Client: The target is a WYL domain-containing protein from Nostoc: METLRERGSQESLIQKSNILNPINKFRRCRERRRRDSNILLEAGWGLKLGSREDQQREIRGELELVQVQVRFFPEVMEFIQEGEKRHPKQDIKLGPKGKDGKPAYVDYIVKLPKRSLEEFCHWLYRFMGNAQFIYPQHLAEQHQKCAHALINRYSSKAP

The starting minibinder is: GDDDDIDRLYRRLDFLRDIYYYLFHFLLENGGKGAIRALIKLDRVFFRMEKEIKFELIERQQN

A model of the two together, with the target as the first chain:
Amino acid sequence: METLRERGSQESLIQKSNILNPINKFRRCRERRRRDSNILLEAGWGLKLGSREDQQREIRGELELVQVQVRFFPEVMEFIQEGEKRHPKQDIKLGPKGKDGKPAYVDYIVKLPKRSLEEFCHWLYRFMGNAQFIYPQHLAEQHQKCAHALINRYSSKAP
Amino acid sequence: GDDDDIDRLYRRLDFLRDIYYYLFHFLLENGGKGAIRALIKLDRVFFRMEKEIKFELIERQQN
């Protein structure tokens, strides 16, 4: 059964298999690469990727994430609340309402891989005095340090 | 080449970001309440355009 039929079938199957296997392998590799790229794009923030090992952990959902919480103030609250959803797992929580019935701030909460924290900071810094880090503390301290450096640049100069 | 294509994608991304930052800050400082709603609509378009470029760049880094 195996030898004669398989040899004739193997040569025909090898030709068909070579045609079909390369096409199917190409399609599966492309589909996996696109799926993996989308996972990395949506799980993070920006373009910086981690090591190949970390990328695989991230794709498998096994990479440790850092929770980031930032606070946006009234000038930009509507932009954050009603703007584009920038991360599929972001959460927006309203602060306590003031006398006008509007929240005093909104908090933006997201869990990010470490690879993304620098680009996230650059995004937050765009809001200038209208945003601050609540957590993690080292990002809040870094942001404060930058603000202090700016103040110091101008403190020795007359108004 | 592939390097030329990557450079073009980065240049497109930088161009979009420059336009967006200018409009964001201009409208925030000069446009009042109506400016925020206009900025929200513009942000949608820019975010989607940026996301497509970012996807392509990330996909190229997978190899």

Consultant: Every structure and change in binding discussed here is computed, and none is confirmed by measurement.

Client: What do the binder substitutions Leu28→Lys, Lys54→Gly and Gln61→Leu do?

Consultant: Computed binding drops sharply, with no reliable placement on the target. Leu28, in the binder's first helix, loses its fit against target Glu75 and Val76. In the second helix, Lys54 and Gln61 originally touch target Leu47 and Leu49, respectively. Charge beside Val76 or a helix-weakening glycine could be responsible.

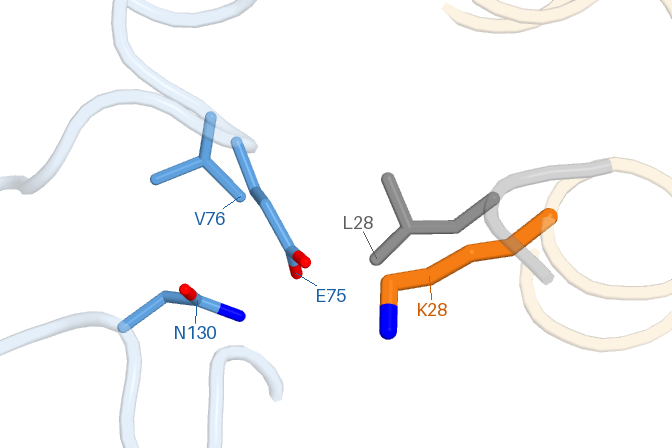
Leu28→Lys near target Glu75, Val76 and Asn130, with the old side chain gray, the new one orange and target residues blue. Only one of the repeated predictions is pictured each time, with dashes for its possible hydrogen bonds; only those that persist from model to model count as bonds in the text.

Client: What about Phe55→Asp with Glu59→Gln?

Consultant: This mutant scores far below the incumbent, still the starting design, and finds no convincing binding position. Phe55 originally covers target Arg34, Ser37, Asn38 and Leu41, while Glu59 pairs with target Arg33 and Arg34. Putting a charge against hydrophobic Leu41 may be costly.

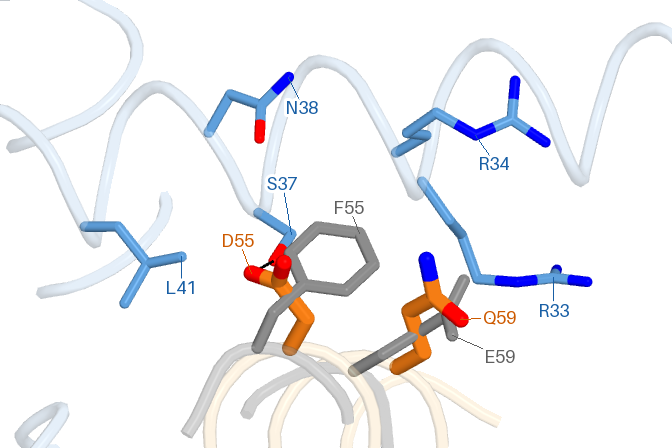
Phe55→Asp and Glu59→Gln near target Arg33, Arg34 and Leu41.

Client: And Phe47→Asp, Lys51→Phe and Ile58→Ala?

Consultant: The mutant is much less likely to bind, by the model, and its placement is uncertain. It removes Phe47 from target Glu84 and Arg86, Lys51 from target Glu42, and Ile58 from target Leu41 and Leu49. Stripping two large hydrophobic side chains plausibly undermines the second helix's grip.

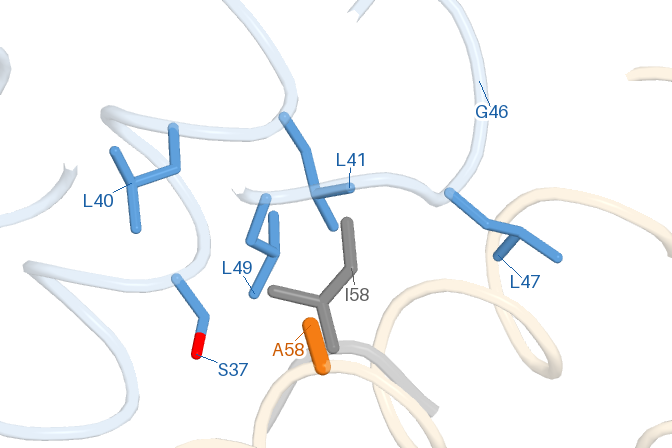
Ile58→Ala near target Leu40, Leu41 and Leu49.

Client: How do Arg37→Tyr and Asp43→Glu fare?

Consultant: Computed binding is about level, so the incumbent stays. Tyr37 replaces a salt bridge to target Glu78 with a hydrogen bond. Glu43 keeps aspartate's charge and its contacts with target Phe79 and Arg86.

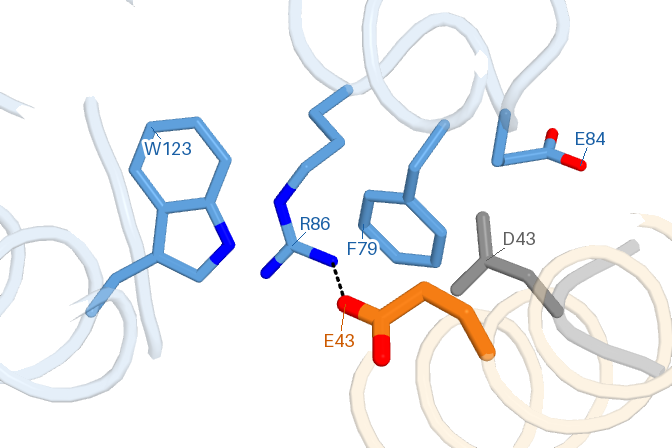
Asp43→Glu near target Phe79 and Arg86.

Client: What about Arg17→Leu, Arg37→Asp and Ile58→Leu?

Consultant: They score alongside the incumbent and are not kept. Salt bridges to target Glu119 and Glu78 disappear, and Asp37 now faces a like charge, suggesting neither pair is essential. Leu58 preserves hydrophobic contact with target Leu41 and Leu49.

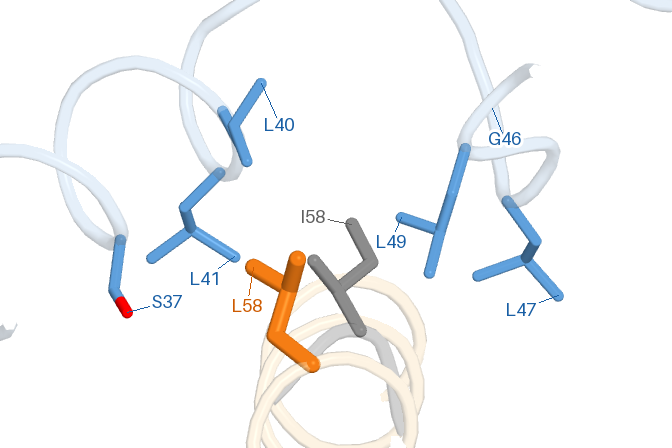
Ile58→Leu near target Leu40, Leu41 and Leu49.

Client: And Asp43→Asn with Gln62→Glu?

Consultant: Predicted binding hardly moves, leaving the incumbent in place. Asn43 stays against target Phe79 but loses the salt bridge to Arg86, which binder Glu50 picks up. Near the binder's end, Glu62 adds one to target Arg52, perhaps also compensating.

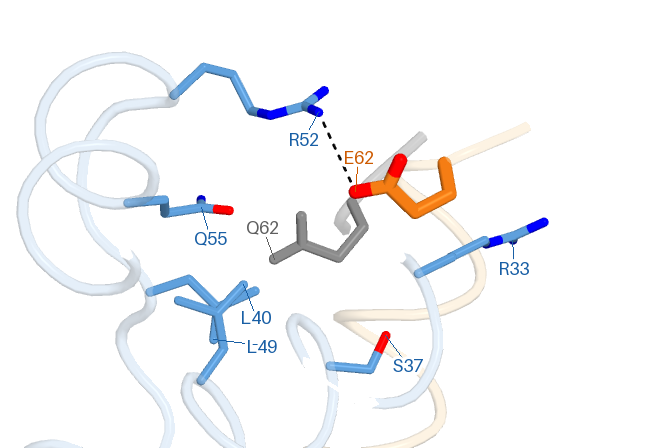
Gln62→Glu near target Arg33 and Arg52.

Client: What happens with Ile40→Leu, Phe55→Ser and Ile58→Met?

Consultant: The mutant is about as likely to bind, by the model, and is set aside. Leu40 retains contact with target Phe79. Ser55 only grazes target Leu41, but Met58 extends its reach to target Leu40 and Leu47. The ring at 55 therefore seems dispensable, at least with methionine nearby.

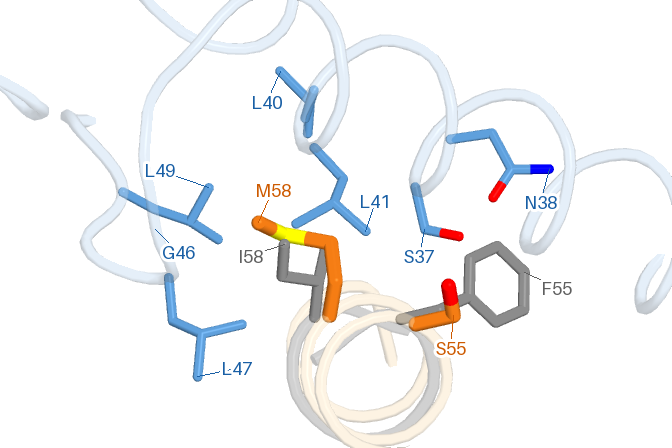
Ile58→Met and Phe55→Ser near target Leu40, Leu41 and Leu47.

Client: And Tyr20→Gln, Ile36→Glu and Asp43→Asn?

Consultant: Computed binding falls steeply, and no dependable complex emerges. Asn43 is tolerated in an earlier mutant, so suspicion falls on the others. Tyr20 only brushes target Phe79 and Arg126, whereas Ile36 rests against target Glu78, which could repel a glutamate.

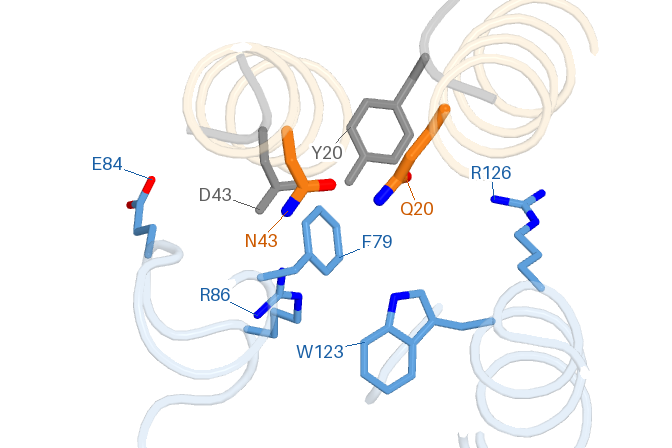
Asp43→Asn and Tyr20→Gln near target Phe79, Arg86 and Arg126.

Client: What of Phe24→Leu, Asp43→Asn and Gln62→Leu?

Consultant: Together they are predicted to diminish binding. Leu24 still meets target Phe79 and Phe127, though possibly less snugly than an aromatic ring. Asn43 shifts from target Phe79 and Arg86 to Glu84, and Leu62 from target Arg33 toward Leu40. No single cause stands out.

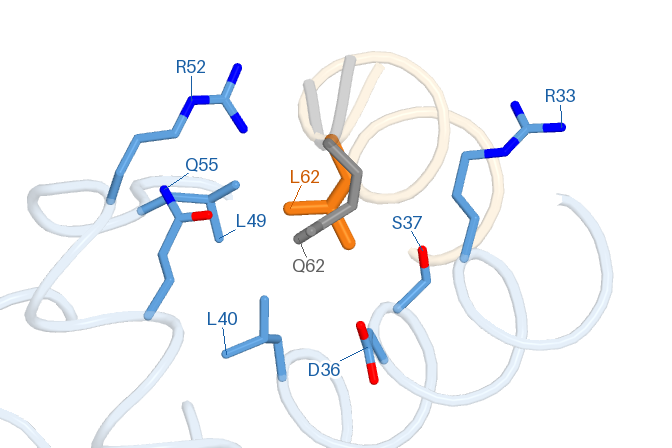
Gln62→Leu near target Arg33, Asp36 and Leu40.

Client: How about Leu28→Phe with Glu59→Lys?

Consultant: Computed binding is essentially unchanged, and the incumbent remains. Phe28 keeps a hydrophobic contact with target Val76. Lys59 abandons the salt bridges to target Arg33 and Arg34, which points to Asp55 as the likelier problem in the earlier mutant carrying Gln59.

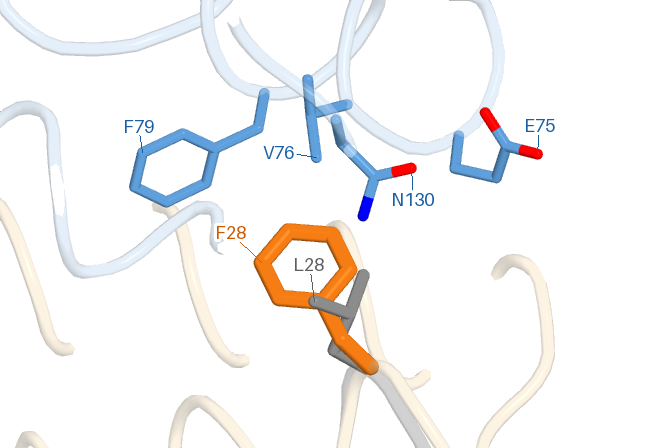
Leu28→Phe near target Glu75 and Val76.

Client: And Leu13→Tyr, Asp43→His and Phe47→Leu?

Consultant: These are predicted to boost binding, and the mutant becomes the incumbent. In the first helix, Leu13 scarcely reaches target Leu47, whereas the longer Tyr13 lies against it and hydrogen-bonds to target Glu119. His43 trades a salt bridge for broader contact with target Phe79, Gly83, Glu84 and Arg86, including a hydrogen bond to Glu84's backbone. Binder Leu47 keeps phenylalanine's partners, and binder Tyr21 gains target Glu119, His122 and Trp123. Rings that both pack and hydrogen-bond may explain the gain, but the credit is shared.

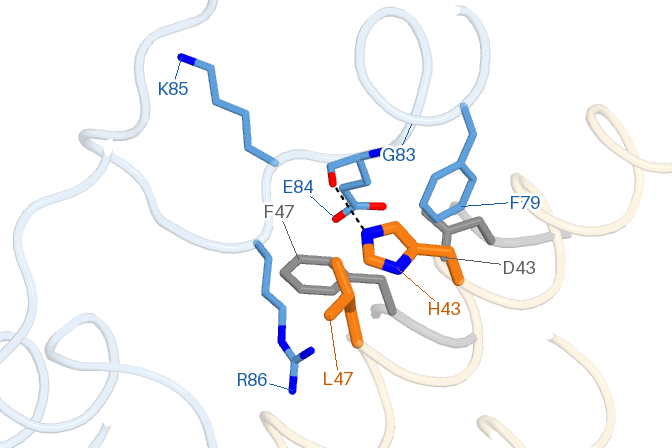
Asp43→His and Phe47→Leu near target Phe79, Glu84 and Arg86.

Client: From there, what do Tyr13→Leu and Gln61→Ala do?

Consultant: Computed binding goes down. Leu13 touches target Leu47 but has no hydroxyl for Glu119, and Ala61 loses a hydrogen bond to target Gln55. Binder Tyr21 also loses its new contacts. This fits a useful role for Tyr13 without isolating it.

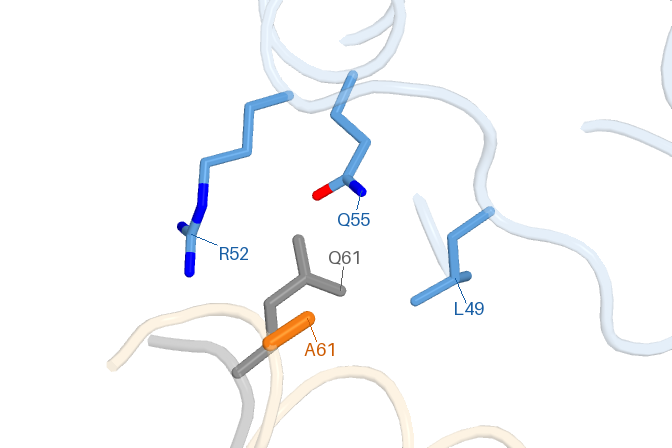
Gln61→Ala near target Leu49, Arg52 and Gln55.

Client: What about Ile36→Val, Glu50→Val and Ile53→Val?

Consultant: The mutant scores below the incumbent. The shorter Val36 keeps target Glu78 but loses Phe79, Val50 cannot form the salt bridge to target Arg86, and Val53 still touches target Leu47. Valine's poor helix propensity may add to these losses.

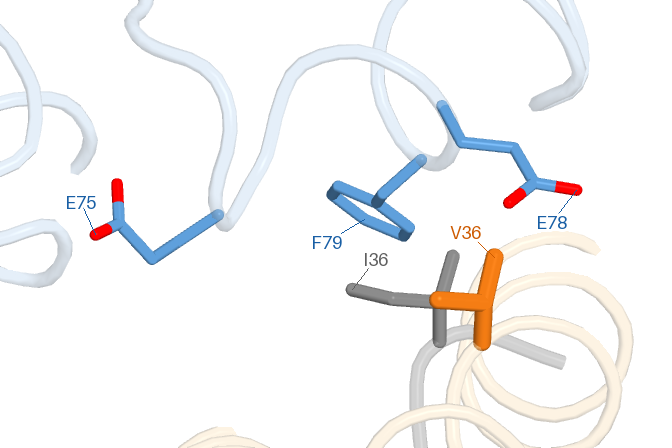
Ile36→Val near target Glu78 and Phe79.

Client: And Tyr10→Leu, Phe24→Trp and Lys51→Arg?

Consultant: That combination is less likely to bind, by the model. Leu10 largely withdraws from target Leu47, and Trp24 keeps target Arg126 and Phe127 but loses Phe79. Arg51 gains a salt bridge to target Glu42, apparently too little to offset the lost packing.

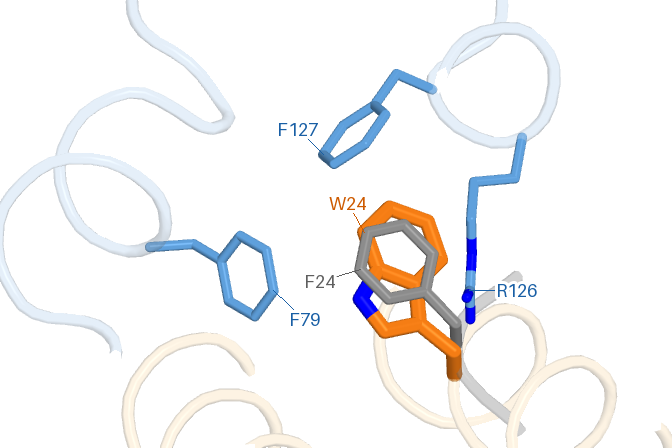
Phe24→Trp near target Phe79, Arg126 and Phe127.

Client: How do Tyr13→His, Tyr21→Thr and Leu28→Trp compare?

Consultant: They are predicted to diminish binding. His13 loses the hydrogen bond to target Glu119. Thr21 seems too short to replace tyrosine against target His122, Trp123 and Arg126, and makes no lasting contact. Trp28 keeps target Val76 but exchanges Phe127 for Glu75.

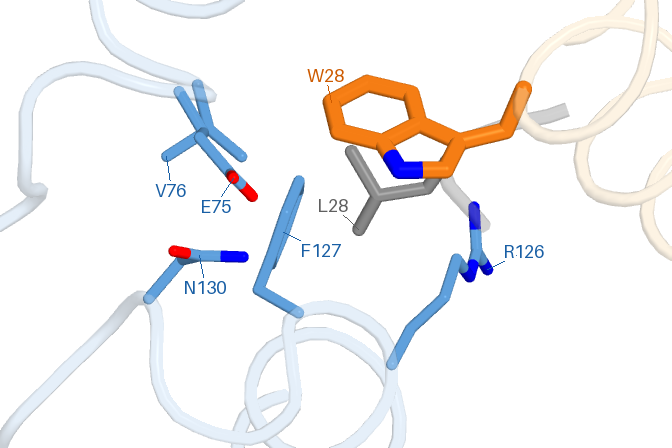
Leu28→Trp near target Glu75, Val76 and Phe127.

Client: What about His25→Asp with Leu39→Met?

Consultant: Computed binding goes up, making this the incumbent. In the first helix, Asp25 exchanges contact with target Met128 for a salt bridge to Arg126. In the second, Met39 lies against target Phe79, as leucine does. The charge pairing is the more evident explanation, though neither substitution appears alone.

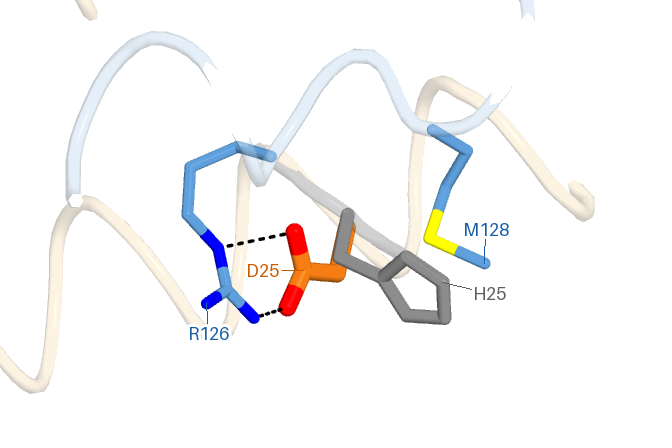
His25→Asp near target Arg126 and Met128.

Client: Which design is best overall?

Consultant: The one carrying Leu13→Tyr, His25→Asp, Leu39→Met, Asp43→His and Phe47→Leu. It has a confidently modelled interface and is predicted to bind far better than the start: GDDDDIDRLYRRYDFLRDIYYYLFDFLLENGGKGAIRAMIKLHRVFLRMEKEIKFELIERQQN

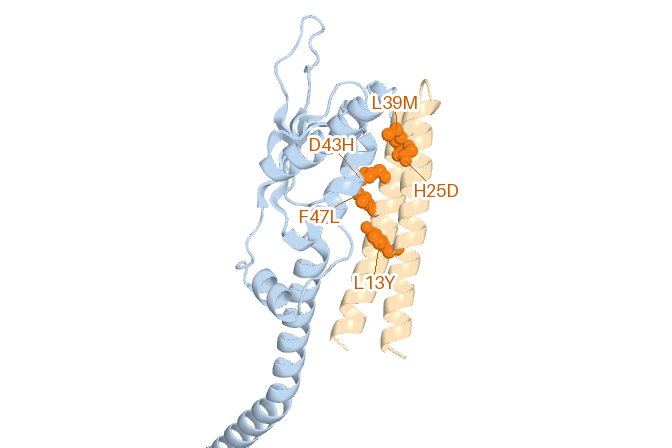
The final complex, with the target pale blue, the binder pale orange and side chains that differ from the start as orange spheres.

Client: What does this target want from a binder?

Consultant: The predictions favor hydrophobic cover on two patches. Around target Phe79 and Phe127, that means binder Phe24, leucine or phenylalanine at 28, and aliphatic side chains at 36, 39 and 40. Around target Leu41, Leu47 and Leu49, it means Tyr10, Leu57 and isoleucine, leucine or methionine at 58.

They also favor rings that hydrogen-bond: binder Tyr13 to target Glu119, Tyr21 to the backbone of target Trp123, and His43 to that of target Glu84. Acids at binder 25 and 50 suit target Arg126 and Arg86, while the starting salt bridges from 17, 37 and 59 look expendable.

Although these inferences come from combined substitutions, the predictions argue against lysine at 28, acids at 36, 47 or 55, replacing Phe24, and shrinking the side chains at 10, 13, 21 or 58.